User: The target is the putative N-acetyltransferase YsnE from Actinomycetota.

Target sequence: MLIESRPTTDPEIAALVTAQQRELREADGGLDGQVTVTHDDIRYLAVVAAGRAVACGGIQELDPRTGELKRMYVRPAYRGRGIARQLLAALEELAFQQGYAEIRLETGSYLPAAIGLYTSGGYAPIPVYGEYVANPYSRCFAKRLPVAA

Starting minibinder: MLLFSVKYLFLNIDIFKEIETGVHYLDIEDEETGDVAAFPFGSLKEAFKQLEKYIKEYEKRRRR

The two are predicted to dock like this:
């Protein structure tokens, strides 16, 4: 398996994000609204198996020193193989190379697997921030990155 | 933008529009084998024809 950078216009990224958003809507009780895949300024990585992207995640800038982790998704047949943890490590390296001192993220209180991934990866809970303040189900986490000596 | 979604046996089937390019895609994932395919198309007729072709091959595979 390979981990590759992908542009926001990549059709495989669009497919993975669509699948992620569909699953999030289903987990959140089927709330009213459409699953929409929109252009964004996220720097994506994809995990490639047998020539196809089967997982993705991305880093978006919150401010010059802080990256936000977004769009983490592993296709169902590839779960339970440590792919999400490998992808998280690669995204942290990407964030470090961009000069960020910290990664932040939001996930749902109803997503225990995601929470477990992040907490076991050294992420600590932080106050809910930004647009997530209005959502009582949001849980936010952060991890400090090494600084260059 | 997700336009259509259905699960057929172990297949996850999505039709979506990529907003930036305006291109429509048929995305098919087989949860049993991990096989994935995304097909661009110009009309829904093309998408359903491609889907029918995929399902026929999928059903042959399952009979073995």
């Amino acid at each position: 398996m390979l981990i590759e950078s992908r542009p926001t216009t990549d059709p495989e990224i669009a497919a993975l994000v669509t699948a992620q958003q569909r699953e999030l809507r289903e987990a959140d009780g089927g709330l009213d609204g459409q699953v929409t895949v929109t252009h964004d300024d996220i720097r994506y990585l994809a995990v490639v198996a047998a020539g196809r992207a089967v997982a993705c995640g991305g880093i978006q800038e919150l401010d010059p020193r802080t990256g936000e982790l977004k769009r983490m998704y592993v296709r169902p047949a590839y779960r339970g193989r440590g792919i999400a943890r490998q992808l998280l490590a690669a995204l942290e390296e990407l964030a470090f190379q961009q000069g960020y001192a910290e990664i932040r993220l939001e996930t749902g209180s109803y997503l225990p697997a995601a929470i477990g991934l992040y907490t076991s990866g050294g992420y600590a809970p932080i106050p809910v921030y930004g647009e997530y303040v209005a959502n009582p189900y949001s849980r936010c986490f952060a991890k400090r990155l090494p600084v260059a000596a | 933008m997700l336009l259509f979604s259905v699960k057929y046996l172990f297949l996850n089937i999505d039709i979506f529009k990529e907003i930036e390019t305006g291109v429509h895609y048929l995305d098919i994932e087989d949860e049993e084998t991990g096989d994935v395919a995304a097909f661009p198309f110009g009309s829904l007729k093309e998408a359903f024809k491609q889907l029918e072709k995929y399902i026929k091959e999928y059903e042959k595979r399952r009979r073995r």

Reply: Every gain, loss or lack of change described here, like every structure, is a computational estimate and not a measurement.

User: What does L2E do in the binder's first strand?

Reply: L2E underperforms the start in silico. It trades a hydrophobic side chain for an acidic one, but neither version has a reliable placement on the target, so contacts cannot explain the drop.

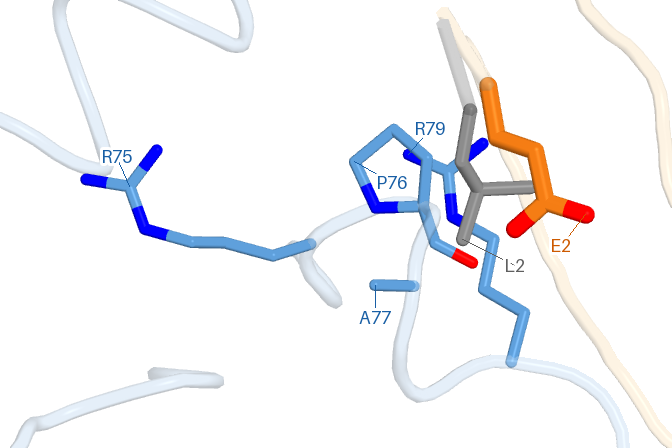
L2E near target Arg75, Pro76, Ala77 and Arg79, with the old binder laid onto the new pose (old side chain gray, new orange, target residues blue). Throughout, dashed lines are the polar contacts of just the one model drawn; some don't hold up in repeat predictions, and the text doesn't count them.

User: And E29F, in the third strand?

Reply: The predicted effect is negative. An aromatic ring replaces a carboxylate, and the binder's position is uncertain with either.

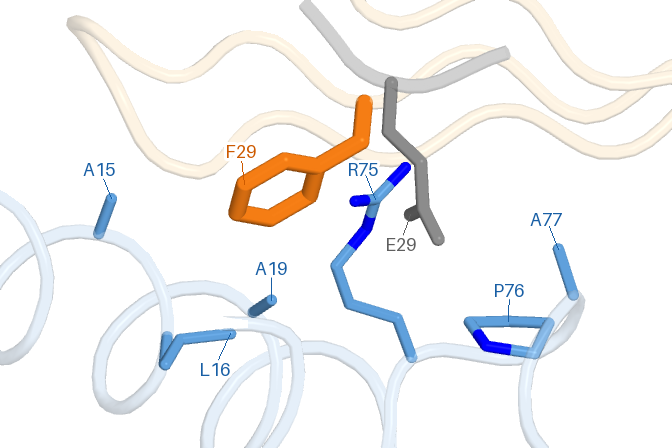
E29F with target Ala15, Leu16, Ala19, Arg75, Pro76 and Ala77.

User: What about D30Y next door?

Reply: It also underperforms in silico. Exchanging this acid for an aromatic leaves the docking unresolved, so the start remains the working design.

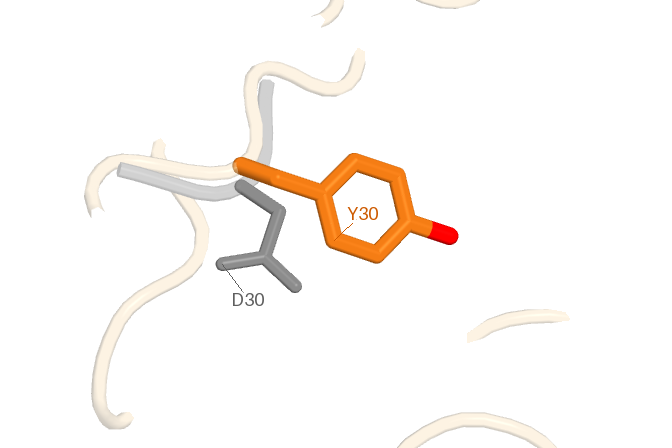
D30Y, with the old binder laid onto the new pose.

User: How does V6A fare in the first strand?

Reply: Its predicted effect is positive, and it enters the working design. The binder now adopts a defined pose, although its Ala6 makes no consistent contact with the target. The benefit is presumably indirect, perhaps through how the strand settles with a smaller side chain.

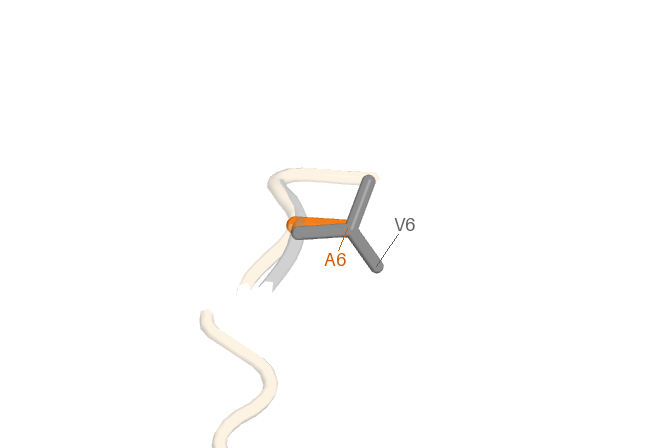
V6A, with no target residue near enough to draw.

User: What happens with E29I?

Reply: It underperforms the working design badly in silico. The binder's Glu29 rests against target Arg75, whereas with isoleucine no dependable pose emerges. An acid probably suits that positively charged neighbour better than a branched hydrocarbon does.

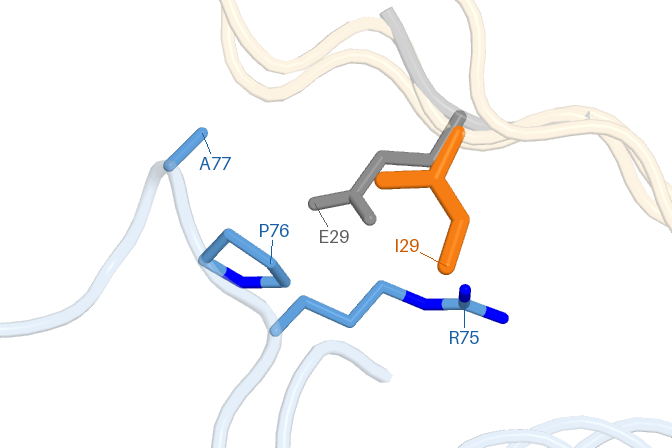
E29I laid onto the earlier pose, beside target Arg75, Pro76 and Ala77.

User: And M1D, at the binder's N-terminus?

Reply: The predicted effect is strongly negative. Met1 lies against target Gln34, and with aspartate the binder's placement becomes uncertain. A short, charged group may be unable to reproduce the packing of a long, flexible methionine.

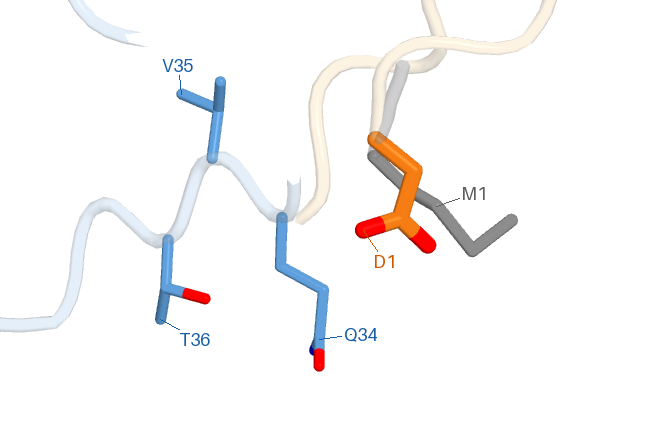
M1D with target Gln34, Val35 and Thr36.

User: How does E29M compare with the working design?

Reply: It falls far behind in silico. The complex in which binder Glu29 meets target Arg75 is no longer clearly predicted. Methionine is flexible and has similar reach but no charge, which suggests that length alone is insufficient here.

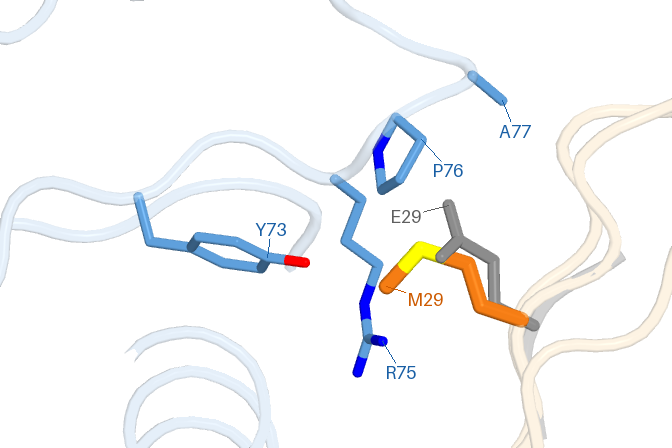
E29M laid onto the earlier pose, near target Tyr73, Arg75, Pro76 and Ala77.

User: What does S5D do in the first strand?

Reply: Its predicted effect is sharply negative. Binder Ser5 only grazes target Arg22, yet the aspartate variant has no settled pose. An acid might seem a good partner for arginine, but the target's Glu26 and Asp32 are also nearby and could repel it.

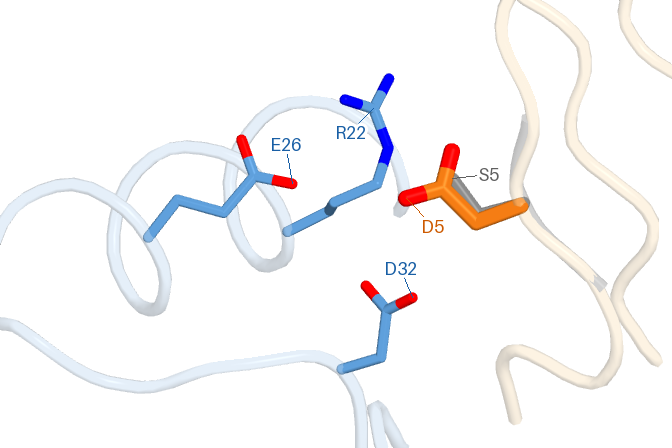
S5D laid onto the earlier pose, with target Arg22, Glu26 and Asp32.

User: And D14Q, in the second strand?

Reply: D14Q underperforms by a wide margin in silico. Binder Asp14 sits against target Arg22 and forms a salt bridge with it. Neutral glutamine cannot supply that charge pairing, which plausibly explains why the docking becomes unreliable.

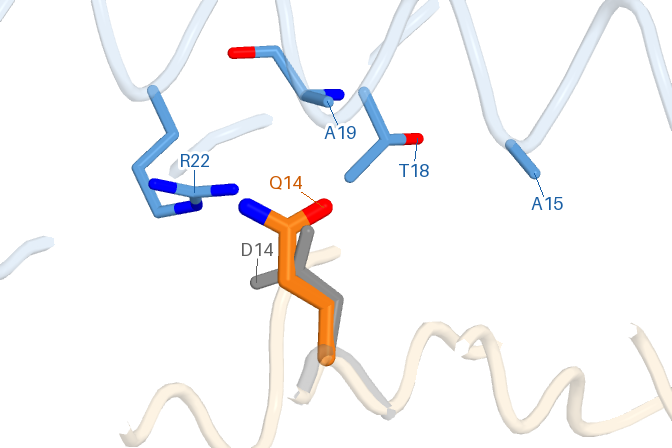
D14Q laid onto the earlier pose, near target Ala15, Thr18, Ala19 and Arg22.

User: The next step is E31Y, in a loop. What is the result?

Reply: The predicted effect is negative. Binder Glu31 packs against target Pro76, while the tyrosine merely brushes Pro76 and Ala77. The binder's Lys7 also ends up near target Arg22, bringing two positive charges together. Looser packing and repulsion may both contribute.

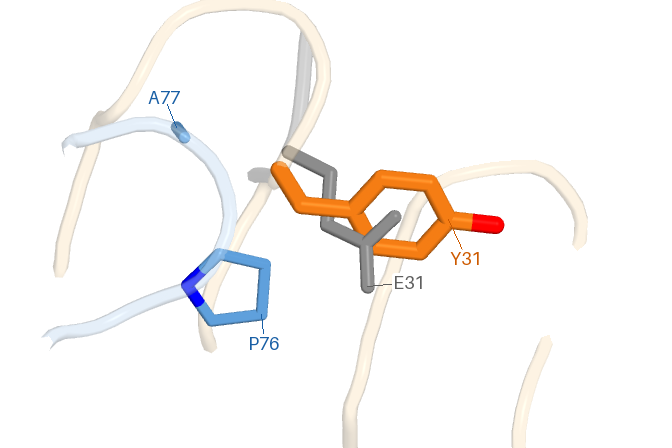
E31Y beside target Pro76 and Ala77.

User: What about E31D at the same position?

Reply: It underperforms heavily in silico, and the pose is no longer dependable. Aspartate keeps the charge but is one methylene shorter, so it may fail to reach target Pro76. Together with the tyrosine result, this suggests that glutamate's length and shape matter. The working design still carries only V6A.

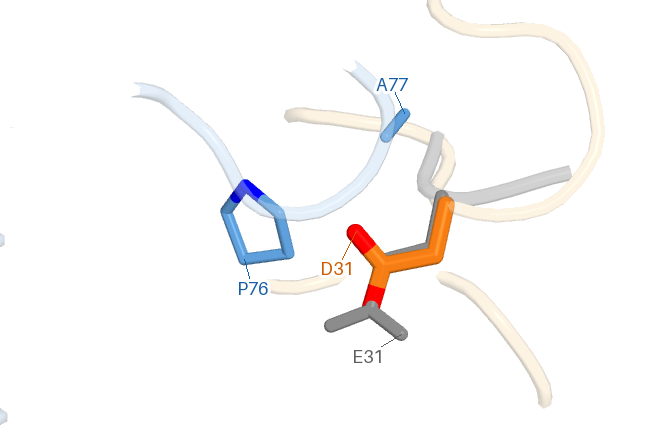
E31D beside target Pro76 and Ala77.

User: How does A37N do in the fourth strand?

Reply: It outperforms the working design by a large margin in silico and is kept. Binder Ala37 has no lasting target contact, whereas the asparagine hydrogen-bonds to target Arg52. An amide offers a polar partner that a methyl group cannot. Binder Glu29 also gains packing against target Pro76, so the benefit may extend beyond the new bond.

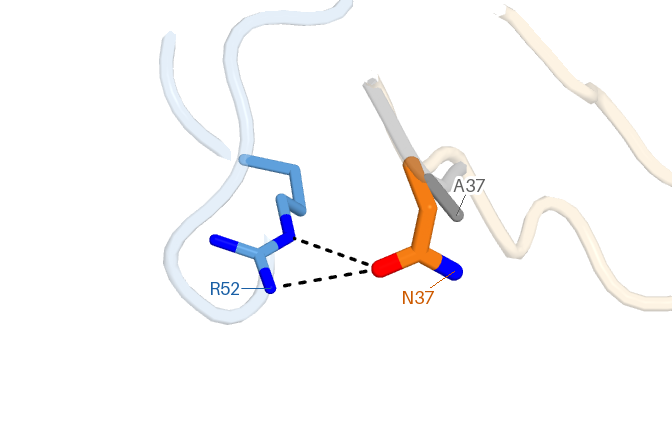
A37N with target Arg52.

User: And F16S, in the second strand?

Reply: Here the predicted effect is strongly negative. The ring of binder Phe16 covers Ala14, Ala15 and Thr18 on a target helix, and with serine the binder has no clear placement. Those small target residues probably offer a shallow, largely nonpolar surface that a short polar side chain cannot cover.

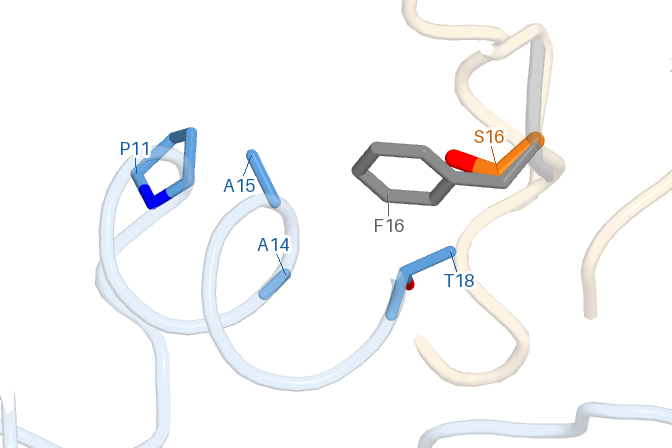
F16S laid onto the earlier pose, with target Pro11, Ala14, Ala15 and Thr18.

User: What does F16Y give?

Reply: It too underperforms severely in silico. Tyrosine retains the ring, yet the pose that sets Phe16 on the target helix becomes uncertain. The added hydroxyl may crowd the site or be buried without a partner.

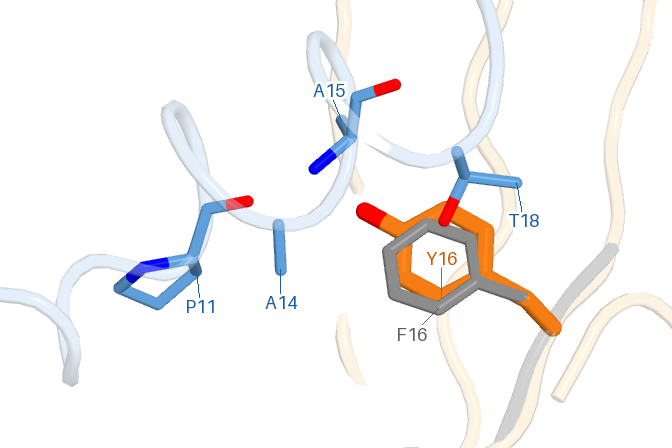
F16Y laid onto the earlier pose, with target Pro11, Ala14, Ala15 and Thr18.

User: How about A38L, in the fourth strand?

Reply: The predicted effect is strongly positive, and this replacement joins V6A and A37N. Binder Ala38 scarcely reaches target Ala15, while leucine nestles against Pro11, Glu12 and Ala15. The larger hydrophobic side chain likely fills space along the helix that binder Phe16 also touches.

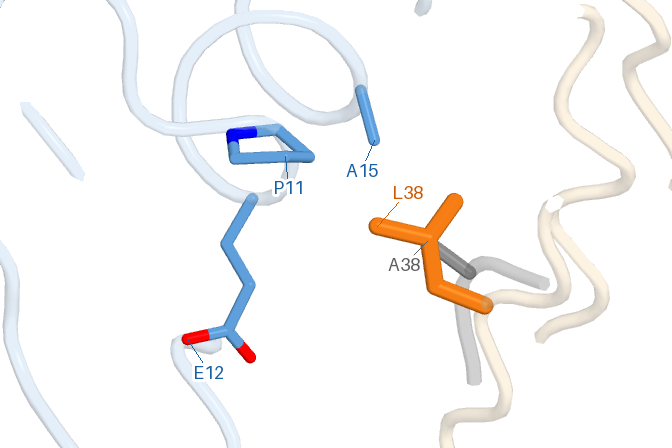
A38L with target Pro11, Glu12 and Ala15.

User: And E29Y on that working design?

Reply: It underperforms greatly in silico and is dropped. By this step, binder Glu29 packs against target Arg75 and Pro76, forms a salt bridge with Arg75 and hydrogen-bonds to the Ala77 backbone. Tyrosine preserves the packing and a hydrogen bond to that backbone, but loses the salt bridge. Binder Glu31 also loses its packing with target Pro76, as does binder Val36 with Arg75. Every replacement tried at position 29 removes the charge and fares worse, suggesting that the charge matters.

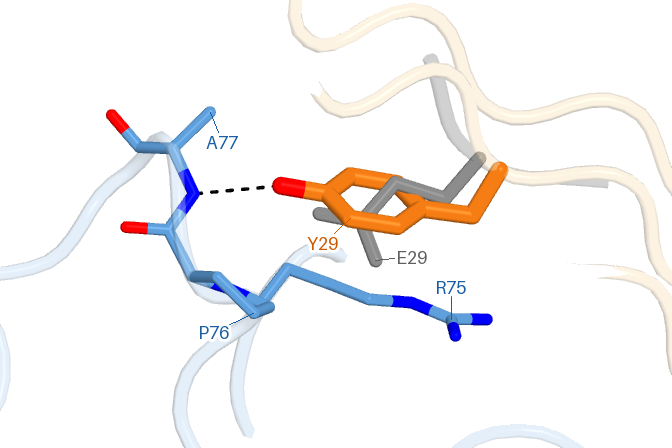
E29Y with target Arg75, Pro76 and Ala77.

User: Which design is best overall?

Reply: The one carrying V6A, A37N and A38L. It far outperforms the start in silico, and its interface is predicted with confidence.

Final sequence: MLLFSAKYLFLNIDIFKEIETGVHYLDIEDEETGDVNLFPFGSLKEAFKQLEKYIKEYEKRRRR

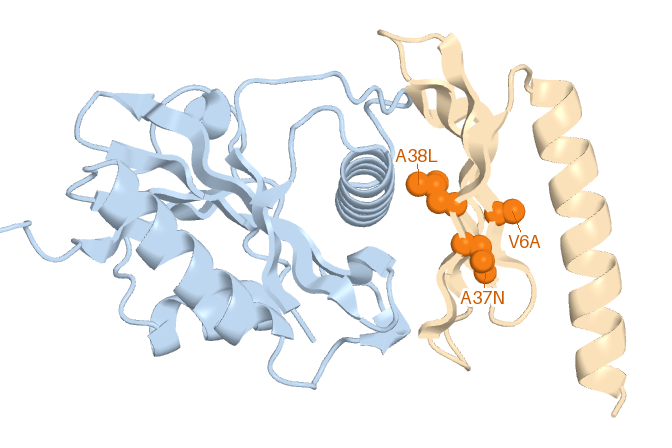
The final complex, with the target pale blue, the binder pale orange and side chains that differ from the start as orange spheres.

User: What does this target want from a binder?

Reply: The predictions favor hydrophobic cover for the target helix around Pro11, Ala14, Ala15 and Thr18, supplied by binder Phe16 and Leu38. They also favor two acids paired with arginines: binder Asp14 with target Arg22, and binder Glu29 with target Arg75.

Around these, the preferred binder residues are Met1 against target Gln34, Glu31 against target Pro76, a small neutral Ser5 that hydrogen-bonds to target Arg22, and alanine at position 6. Asparagine is favored at 37, although in the final model the hydrogen bond to target Arg52 comes from the backbone of binder Val36. Binder Leu2 pairs its backbone with target Val35, and binder Glu18 and Glu20 hydrogen-bond to target His39, though no step tests those two acids.

The predictions argue against neutralizing binder position 14 or 29, introducing acids at 1, 2 or 5, and placing tyrosine at 30 or 31. They also disfavor shrinking Phe16 to serine, and even changes as modest as adding a hydroxyl to its ring or shortening Glu31.